The target is a DUF488 family protein from a Gammaproteobacteria bacterium.

Target sequence: MPIRCTKHVYAPPEADDGCRIIVMRRYPRGVAKWRAHGFLPELAPTLPLVHWYHEQKNAIEAQWHNADPERFGTEIARFWRVYSRRYLSEMRRQRPLIEWLSALERDFGLTLTLLCACHDHRLCHRSLLADLIAESPARRPRR

Starting nanobody, numbered sequentially: EVQLVESGGGVVQPGGSLRLSCVASRIRFRYIDMAWYRQTPGNQRDWLATITSDGDTNYADSVKGRFTVSRDNAKNTVYLQMNSLRPEDTALYYCRDDFWEYWGQGTLVTVSS

This is the structural model for those sequences.
Amino acid sequence: MPIRCTKHVYAPPEADDGCRIIVMRRYPRGVAKWRAHGFLPELAPTLPLVHWYHEQKNAIEAQWHNADPERFGTEIARFWRVYSRRYLSEMRRQRPLIEWLSALERDFGLTLTLLCACHDHRLCHRSLLADLIAESPARRPRR
Amino acid sequence: EVQLVESGGGVVQPGGSLRLSCVASRIRFRYIDMAWYRQTPGNQRDWLATITSDGDTNYADSVKGRFTVSRDNAKNTVYLQMNSLRPEDTALYYCRDDFWEYWGQGTLVTVSS
Repeated sequence: MPIRCTKHVYAPPEADDGCRIIVMRRYPRGVAKWRAHGFLPELAPTLPLVHWYHEQKNAIEAQWHNADPERFGTEIARFWRVYSRRYLSEMRRQRPLIEWLSALERDFGLTLTLLCACHDHRLCHRSLLADLIAESPARRPRR
Repeated sequence: EVQLVESGGGVVQPGGSLRLSCVASRIRFRYIDMAWYRQTPGNQRDWLATITSDGDTNYADSVKGRFTVSRDNAKNTVYLQMNSLRPEDTALYYCRDDFWEYWGQGTLVTVSS
């Protein structure tokens, strides 16, 4: 059972959430400070990547969603692969922070819940980030 | 945790060929760039080749035209096909993941008469 999960930032807090971390570029409007334990905008995609995401996804939806569902699925998968590569490239600078979050789970037994406002968690950086935290090494190999 | 395991090294005659493999235990292997390096005793590790997650390749001049890097994302494996091997290719060969900067344990290639 994974000790980390993702939720929409406006979803009600639950006792099982543990350490709640907002991973958005700006602190979300209407969210009281007690609803989150951390705010890590460094783990959100950059504005250029966010703009690219919306442009591409909107174009794919407009062209294929209703007209050709099979082609829509193919185009979304390709779009997600390109986005995932770009987000991972951005997160290279954030490896120490990701390693630190992983250590909180593994070494100190803290549950982490990653929060953002994306509509579809399957097409959201929080799912990629959750996997990066899971993959993070306990220690770097020497040399 | 990330683990990289190289294999396929051995002893080969000059002019011969070997194919190295590197198996990675990563959930997101298909999104990660991979690279090959080699090391001789007393020297730094030398970069040889990179393959991006999209399959684009780049090579050091010393191996261009003789070595080919490839990947099989279904098997979480990156390969190095080494042709026209020379005695100076004798080294410990490593793969490296580009995100976490992990090294494998290496596989030894010896090119000798």

All structures and binding effects described here are computed predictions, not experimental measurements.

The first variant changes the binder's CDR1, taking isoleucine 27 to threonine and arginine 28 to tyrosine. Both original residues contact target Glu135, and Arg28 forms a salt bridge with target Asp131. In silico, the variant performs about the same as the starting design, which is kept. Thr27 hydrogen bonds to both acids and Tyr28 rests against target Leu132, perhaps offsetting the lost salt bridge.

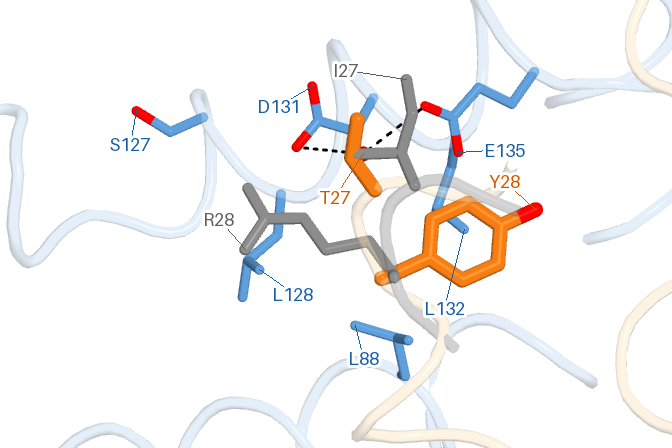
Positions 27 and 28 near target Asp131, Leu132 and Glu135, with old side chains gray, new ones orange and target residues blue. Dashes in these pictures mark polar contacts in a single prediction; a bond that most other predictions lack is treated as absent in the text.

In CDR3, the next replacement is tryptophan 100 to glutamate. The tryptophan lies against target Arg95, Ile98, Glu99, Leu132, Ser136 and Pro137. This replacement is expected to hurt. No reliable pose emerges, probably because a small, charged side chain cannot cover this largely nonpolar patch.

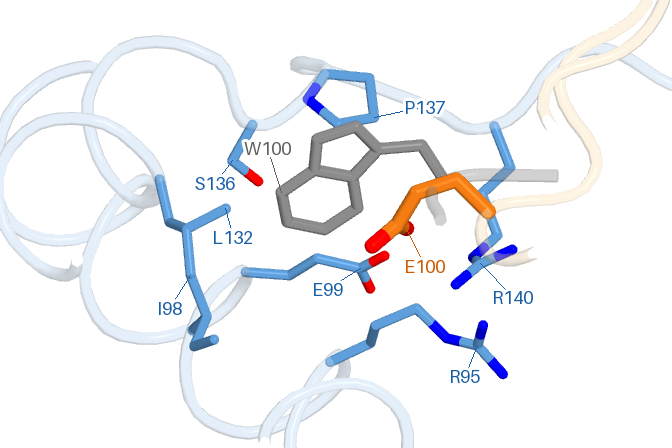
Tryptophan 100 to glutamate, overlaid on the earlier pose near target Ile98, Leu132 and Pro137.

Arginine 28 to tryptophan is paired with aspartate 98 to tyrosine. The original residues form salt bridges with target Asp131 and Arg92, respectively. The pair underperforms in silico. Its placement is uncertain, and either bulky ring could be responsible.

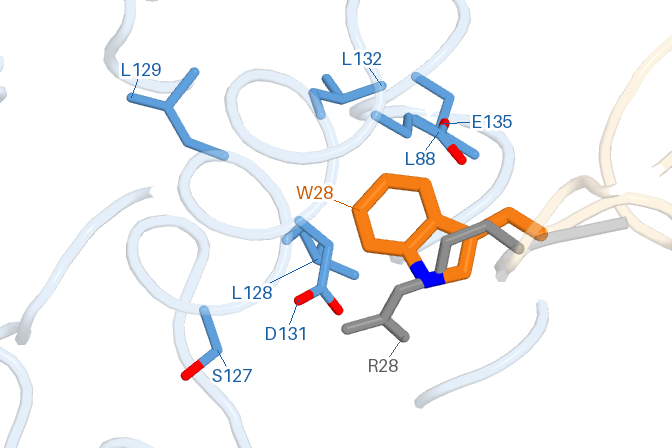
Arginine 28 to tryptophan near target Asp131, Leu132 and Glu135.

Another variant combines aspartate 98 to asparagine with phenylalanine 99 to arginine. Asp98 pairs with target Arg92, while Phe99 sits among target Leu88, Met91, Arg92, Arg95 and Leu132. Predicted binding worsens, and the pose is unresolved. A positive charge plausibly suits this arginine-flanked hydrophobic pocket poorly, although neither replacement is isolated.

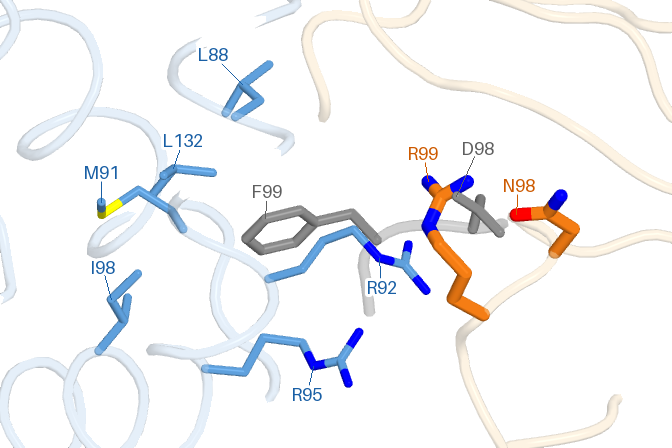
Replacements at 98 and 99, overlaid on the earlier pose near target Leu88, Arg92 and Arg95.

Arginine 26 to isoleucine, aspartate 33 to serine and phenylalanine 99 to tyrosine are tested together. Arg26 grazes target Glu135, Asp33 pairs with target Arg85, and Phe99 occupies its pocket. The computed outcome is essentially unchanged, so the starting design stays. Tyr99 adds a hydrogen bond to the target's Leu88 backbone but loses Met91, and Ser33 makes no lasting contact. These gains and losses may cancel.

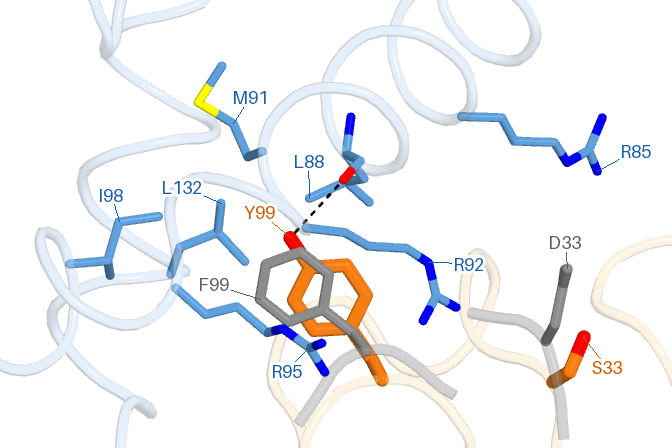
Aspartate 33 to serine and phenylalanine 99 to tyrosine near target Arg85, Leu88 and Met91.

The next variant carries arginine 26 to lysine, tyrosine 31 to glutamine and, in CDR2, serine 53 to methionine. Beyond Arg26's marginal contact, Tyr31 rests on target Ser84 and Ser53 hydrogen bonds to target Arg85. Together, the replacements are expected to hurt. Without a dependable pose, the cause remains open.

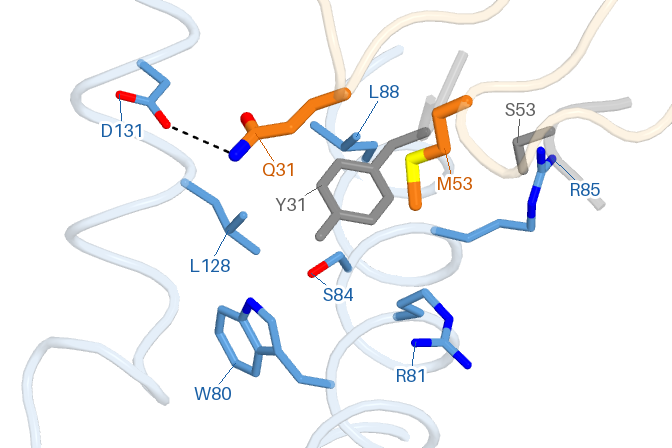
Tyrosine 31 to glutamine and serine 53 to methionine near target Arg81, Ser84 and Arg85.

Aspartate 33 to glutamate accompanies tyrosine 102 to tryptophan. The original residues contact target Arg85 and Pro141, respectively. The variant is neutral in silico and is not adopted. Glu33 loses the salt bridge and Trp102 shifts to target Pro137, suggesting that both positions tolerate change.

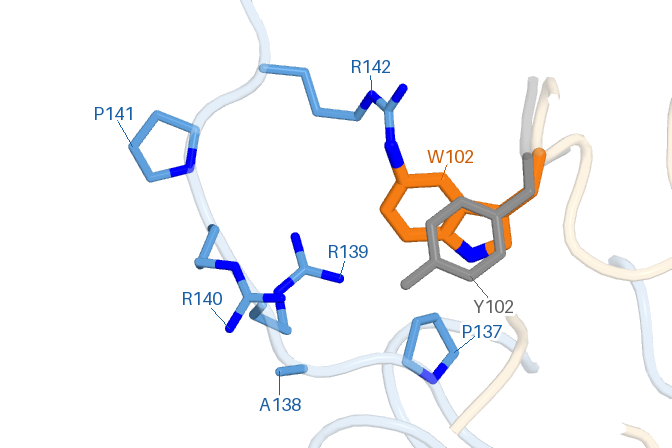
Tyrosine 102 to tryptophan near target Pro137 and Pro141.

Within CDR1, arginine 28 to threonine is combined with arginine 30 to glutamate. Arg28 engages target Asp131 and Glu135, whereas Arg30 has no stable partner. This variant outperforms the starting design in silico by a wide margin and becomes the best design so far. Thr28 contacts target Leu88 and hydrogen bonds to Glu135, while Glu30 forms a salt bridge with target Arg81. Binder Ile27 and Ser53 also gain backbone hydrogen bonds. A closer fit and better charge matching probably contribute, though their shares are unknown.

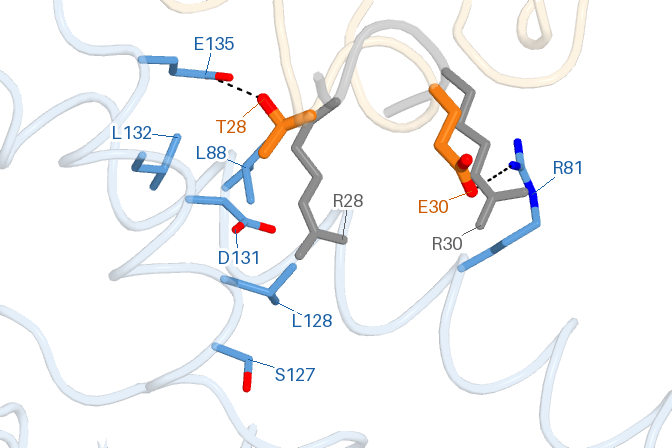
Arginine 28 to threonine and arginine 30 to glutamate near target Arg81, Leu88 and Glu135.

On this background, a variant introduces tyrosine 31 to aspartate, aspartate 54 to glutamine and phenylalanine 99 to tryptophan. Tyr31 now lies against target Arg81, Ser84, Leu88 and Leu128, Asp54 pairs with target Arg81 and Arg85, and Phe99 remains in its pocket. The combination is expected to hurt greatly and yields no trustworthy pose. Losing the ring at 31 or the charge at 54 could explain this.

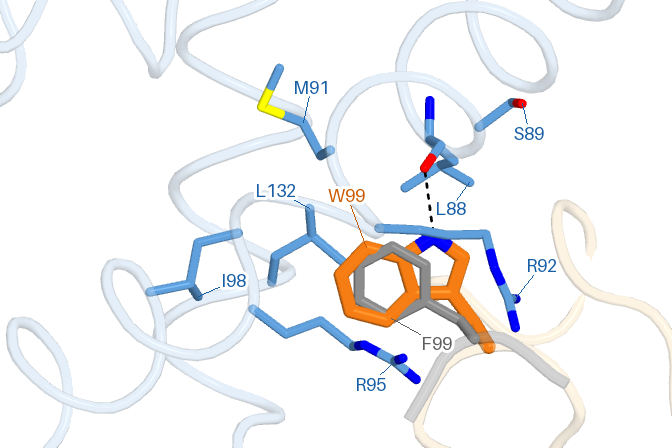
Phenylalanine 99 to tryptophan near target Leu88, Met91 and Arg95.

In CDR3, phenylalanine 99 to glutamine, tryptophan 100 to leucine and glutamate 101 to tyrosine come together. The rings cover the target surface around Leu132, and Glu101 forms salt bridges with target Arg92 and Arg95. In silico, the variant falls far below the best design so far. It cannot be placed reliably, likely because aromatic packing and charge pairing are removed at once.

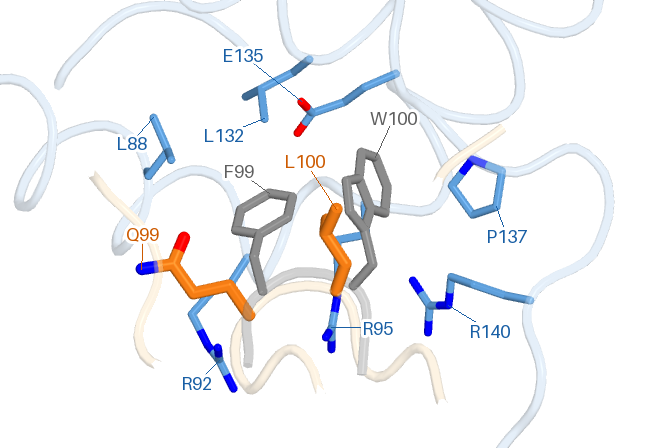
Replacements at 99 and 100, overlaid on the earlier pose near target Arg95, Leu132 and Pro137.

Phenylalanine 99 to tryptophan is next tested alone, in the pocket formed by target Leu88, Met91, Arg92, Arg95 and Leu132. It is expected to help and is carried forward. Trp99 keeps these contacts, reaches target Ile98 and hydrogen bonds to the Leu88 backbone. The indole appears to fill the pocket more fully while supplying a donor. The earlier setback involving Trp99 therefore probably arose from positions 31 or 54.

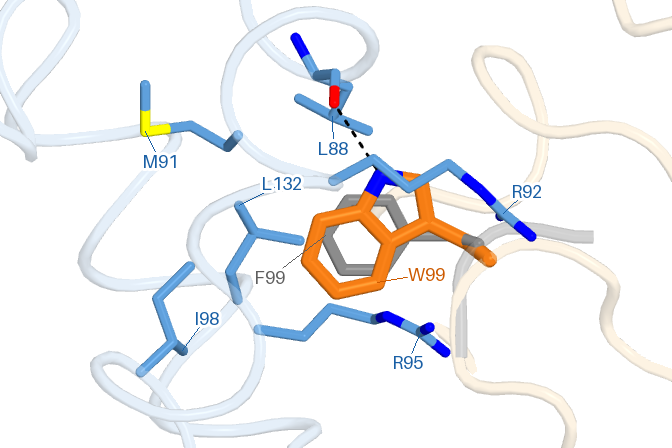
Phenylalanine 99 to tryptophan near target Leu88, Ile98 and Leu132.

Threonine 52 to aspartate alters a CDR2 residue that now has no persistent target contact. The prediction scarcely changes, and Thr52 is kept. Asp52 touches target Arg85 without forming a salt bridge, so its charge seems to add little.

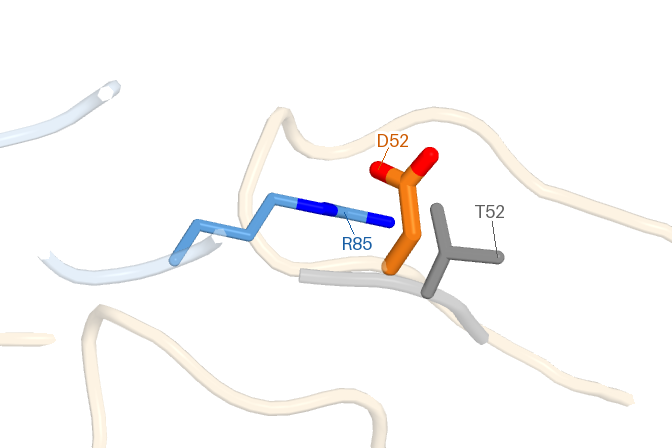
Threonine 52 to aspartate beside target Arg85.

Threonine 28 to asparagine replaces a residue that contacts target Leu88 and Asp131 and hydrogen bonds to Glu135. The variant underperforms in silico. Only the backbone hydrogen bond to Glu135 survives, suggesting that polarity alone cannot substitute for threonine's branched shape and hydroxyl.

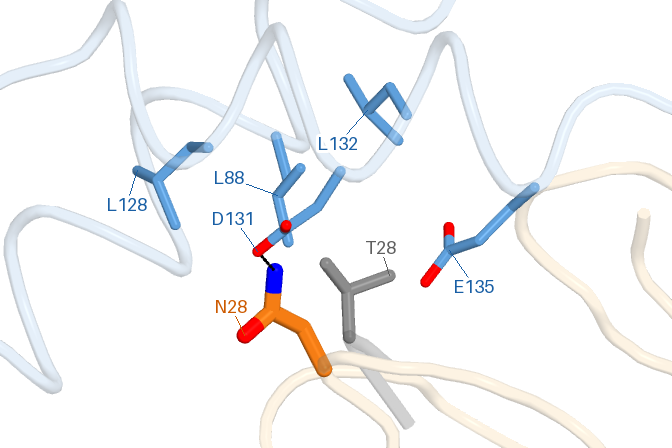
Threonine 28 to asparagine near target Leu88, Asp131 and Glu135.

Threonine 28 to valine is then combined with serine 53 to asparagine and tyrosine 102 to arginine. Thr28 bonds to target Glu135, Ser53 brushes target Arg81 and Arg85, and Tyr102 lies on target Pro137 and Pro141. This set is expected to hurt. Asn53 gains hydrogen bonds to both arginines, but Val28 retains only Leu88 and Arg102 approaches the positively charged target Arg140. The missing hydroxyl or charge repulsion may outweigh the gain.

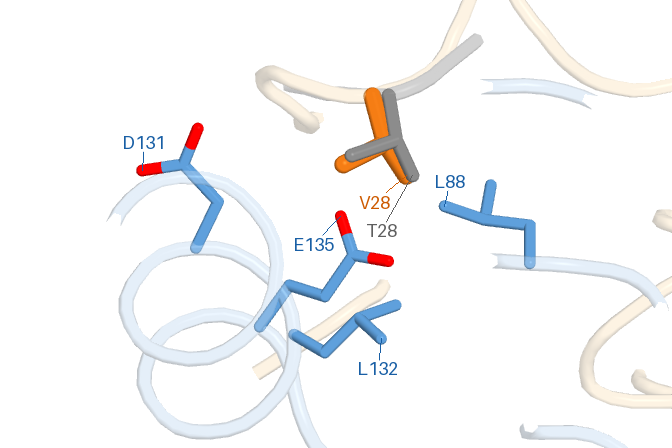
Threonine 28 to valine near target Leu88 and Glu135.

Another variant makes the replacements threonine 28 to arginine, aspartate 56 to serine and tryptophan 99 to tyrosine. Thr28 touches target Leu88, Asp131 and Glu135, Asp56 has no steady partner, and Trp99 fills its pocket. It underperforms severely in silico. Arg28 regains the Asp131 salt bridge but loses Leu88 and the side-chain hydrogen bond to Glu135. Tyr99 loses target Met91 and Ile98, and binder Glu1 disengages. Poorer fit at both 28 and 99 is a likely explanation.

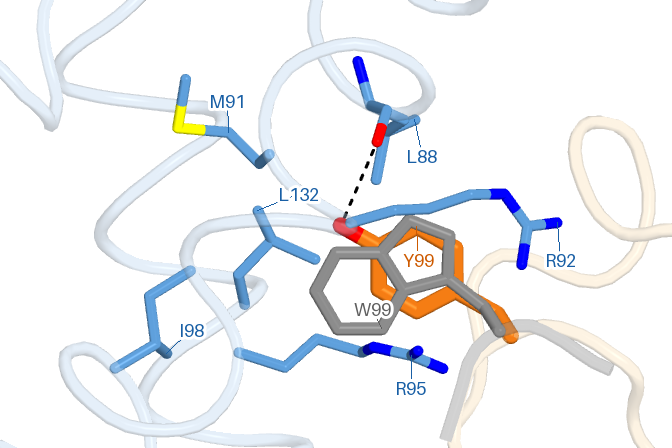
Tryptophan 99 to tyrosine near target Leu88, Met91 and Ile98.

Arginine 26 to methionine, aspartate 98 to arginine and tyrosine 102 to valine are introduced together. Arg26 now pairs with target Glu135, Asp98 holds target Arg92 only through a backbone hydrogen bond, and Tyr102 contacts target Pro137 and Pro141. The variant outperforms the best design so far in silico and replaces it. Met26 still touches Glu135, Arg98 keeps the backbone bond, and Val102 retains Pro141. Elsewhere, binder Thr28 gains target Leu132, Ile32 gains target Leu88, and Trp100 hydrogen bonds to Glu135. The loops may settle better, but the contacts do not single out a cause.

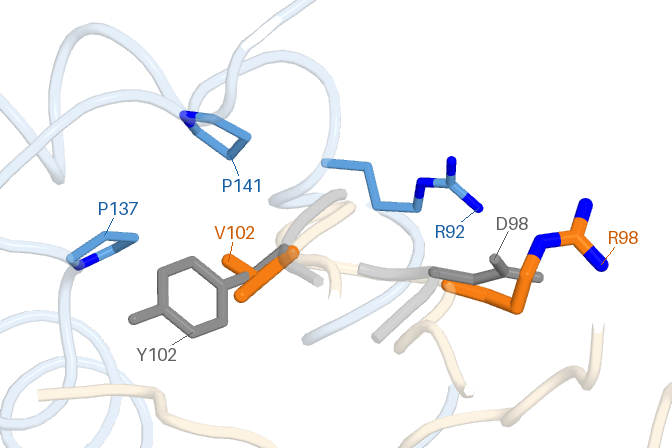
Aspartate 98 to arginine and tyrosine 102 to valine near target Arg92, Pro137 and Pro141.

This design is the best overall, carrying Met26, Thr28, Glu30, Arg98, Trp99 and Val102. It far outperforms the starting design in silico, with a confidently modelled interface.

Final sequence: EVQLVESGGGVVQPGGSLRLSCVASMITFEYIDMAWYRQTPGNQRDWLATITSDGDTNYADSVKGRFTVSRDNAKNTVYLQMNSLRPEDTALYYCRDRWWEVWGQGTLVTVSS

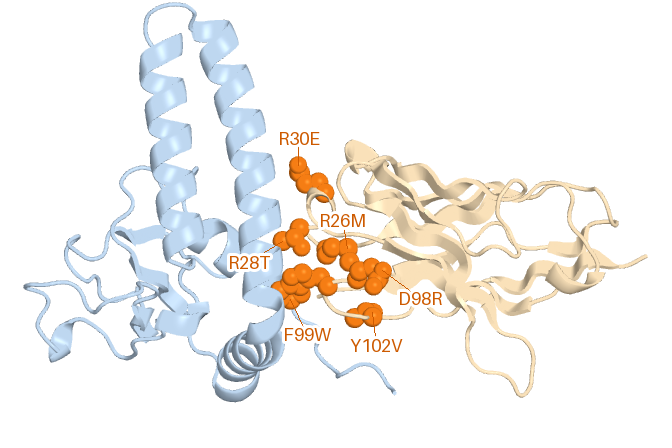
The final complex, with the target pale blue, the binder pale orange and the changed side chains as orange spheres.

For this target, the predictions favor large aromatic residues at binder positions 99 and 100: a tryptophan that reaches the target's Leu88 backbone, and another spanning target Arg95, Leu132 and Pro137. At binder position 28 they favor threonine, which combines packing against target Leu88 with hydrogen bonding to Glu135. Acidic binder residues at 30, 54 and 101 complement target Arg81, Arg85 and Arg92, and binder Tyr31 covers the helix around target Ser84, although none of these is tested alone. Binder positions 26, 33, 52 and 102 appear more permissive, and 98 need not be acidic. The predictions argue against glutamate at 100 and asparagine at 28 and, less directly, against nonaromatic residues at 31 or 99 and positive charge near target Arg140.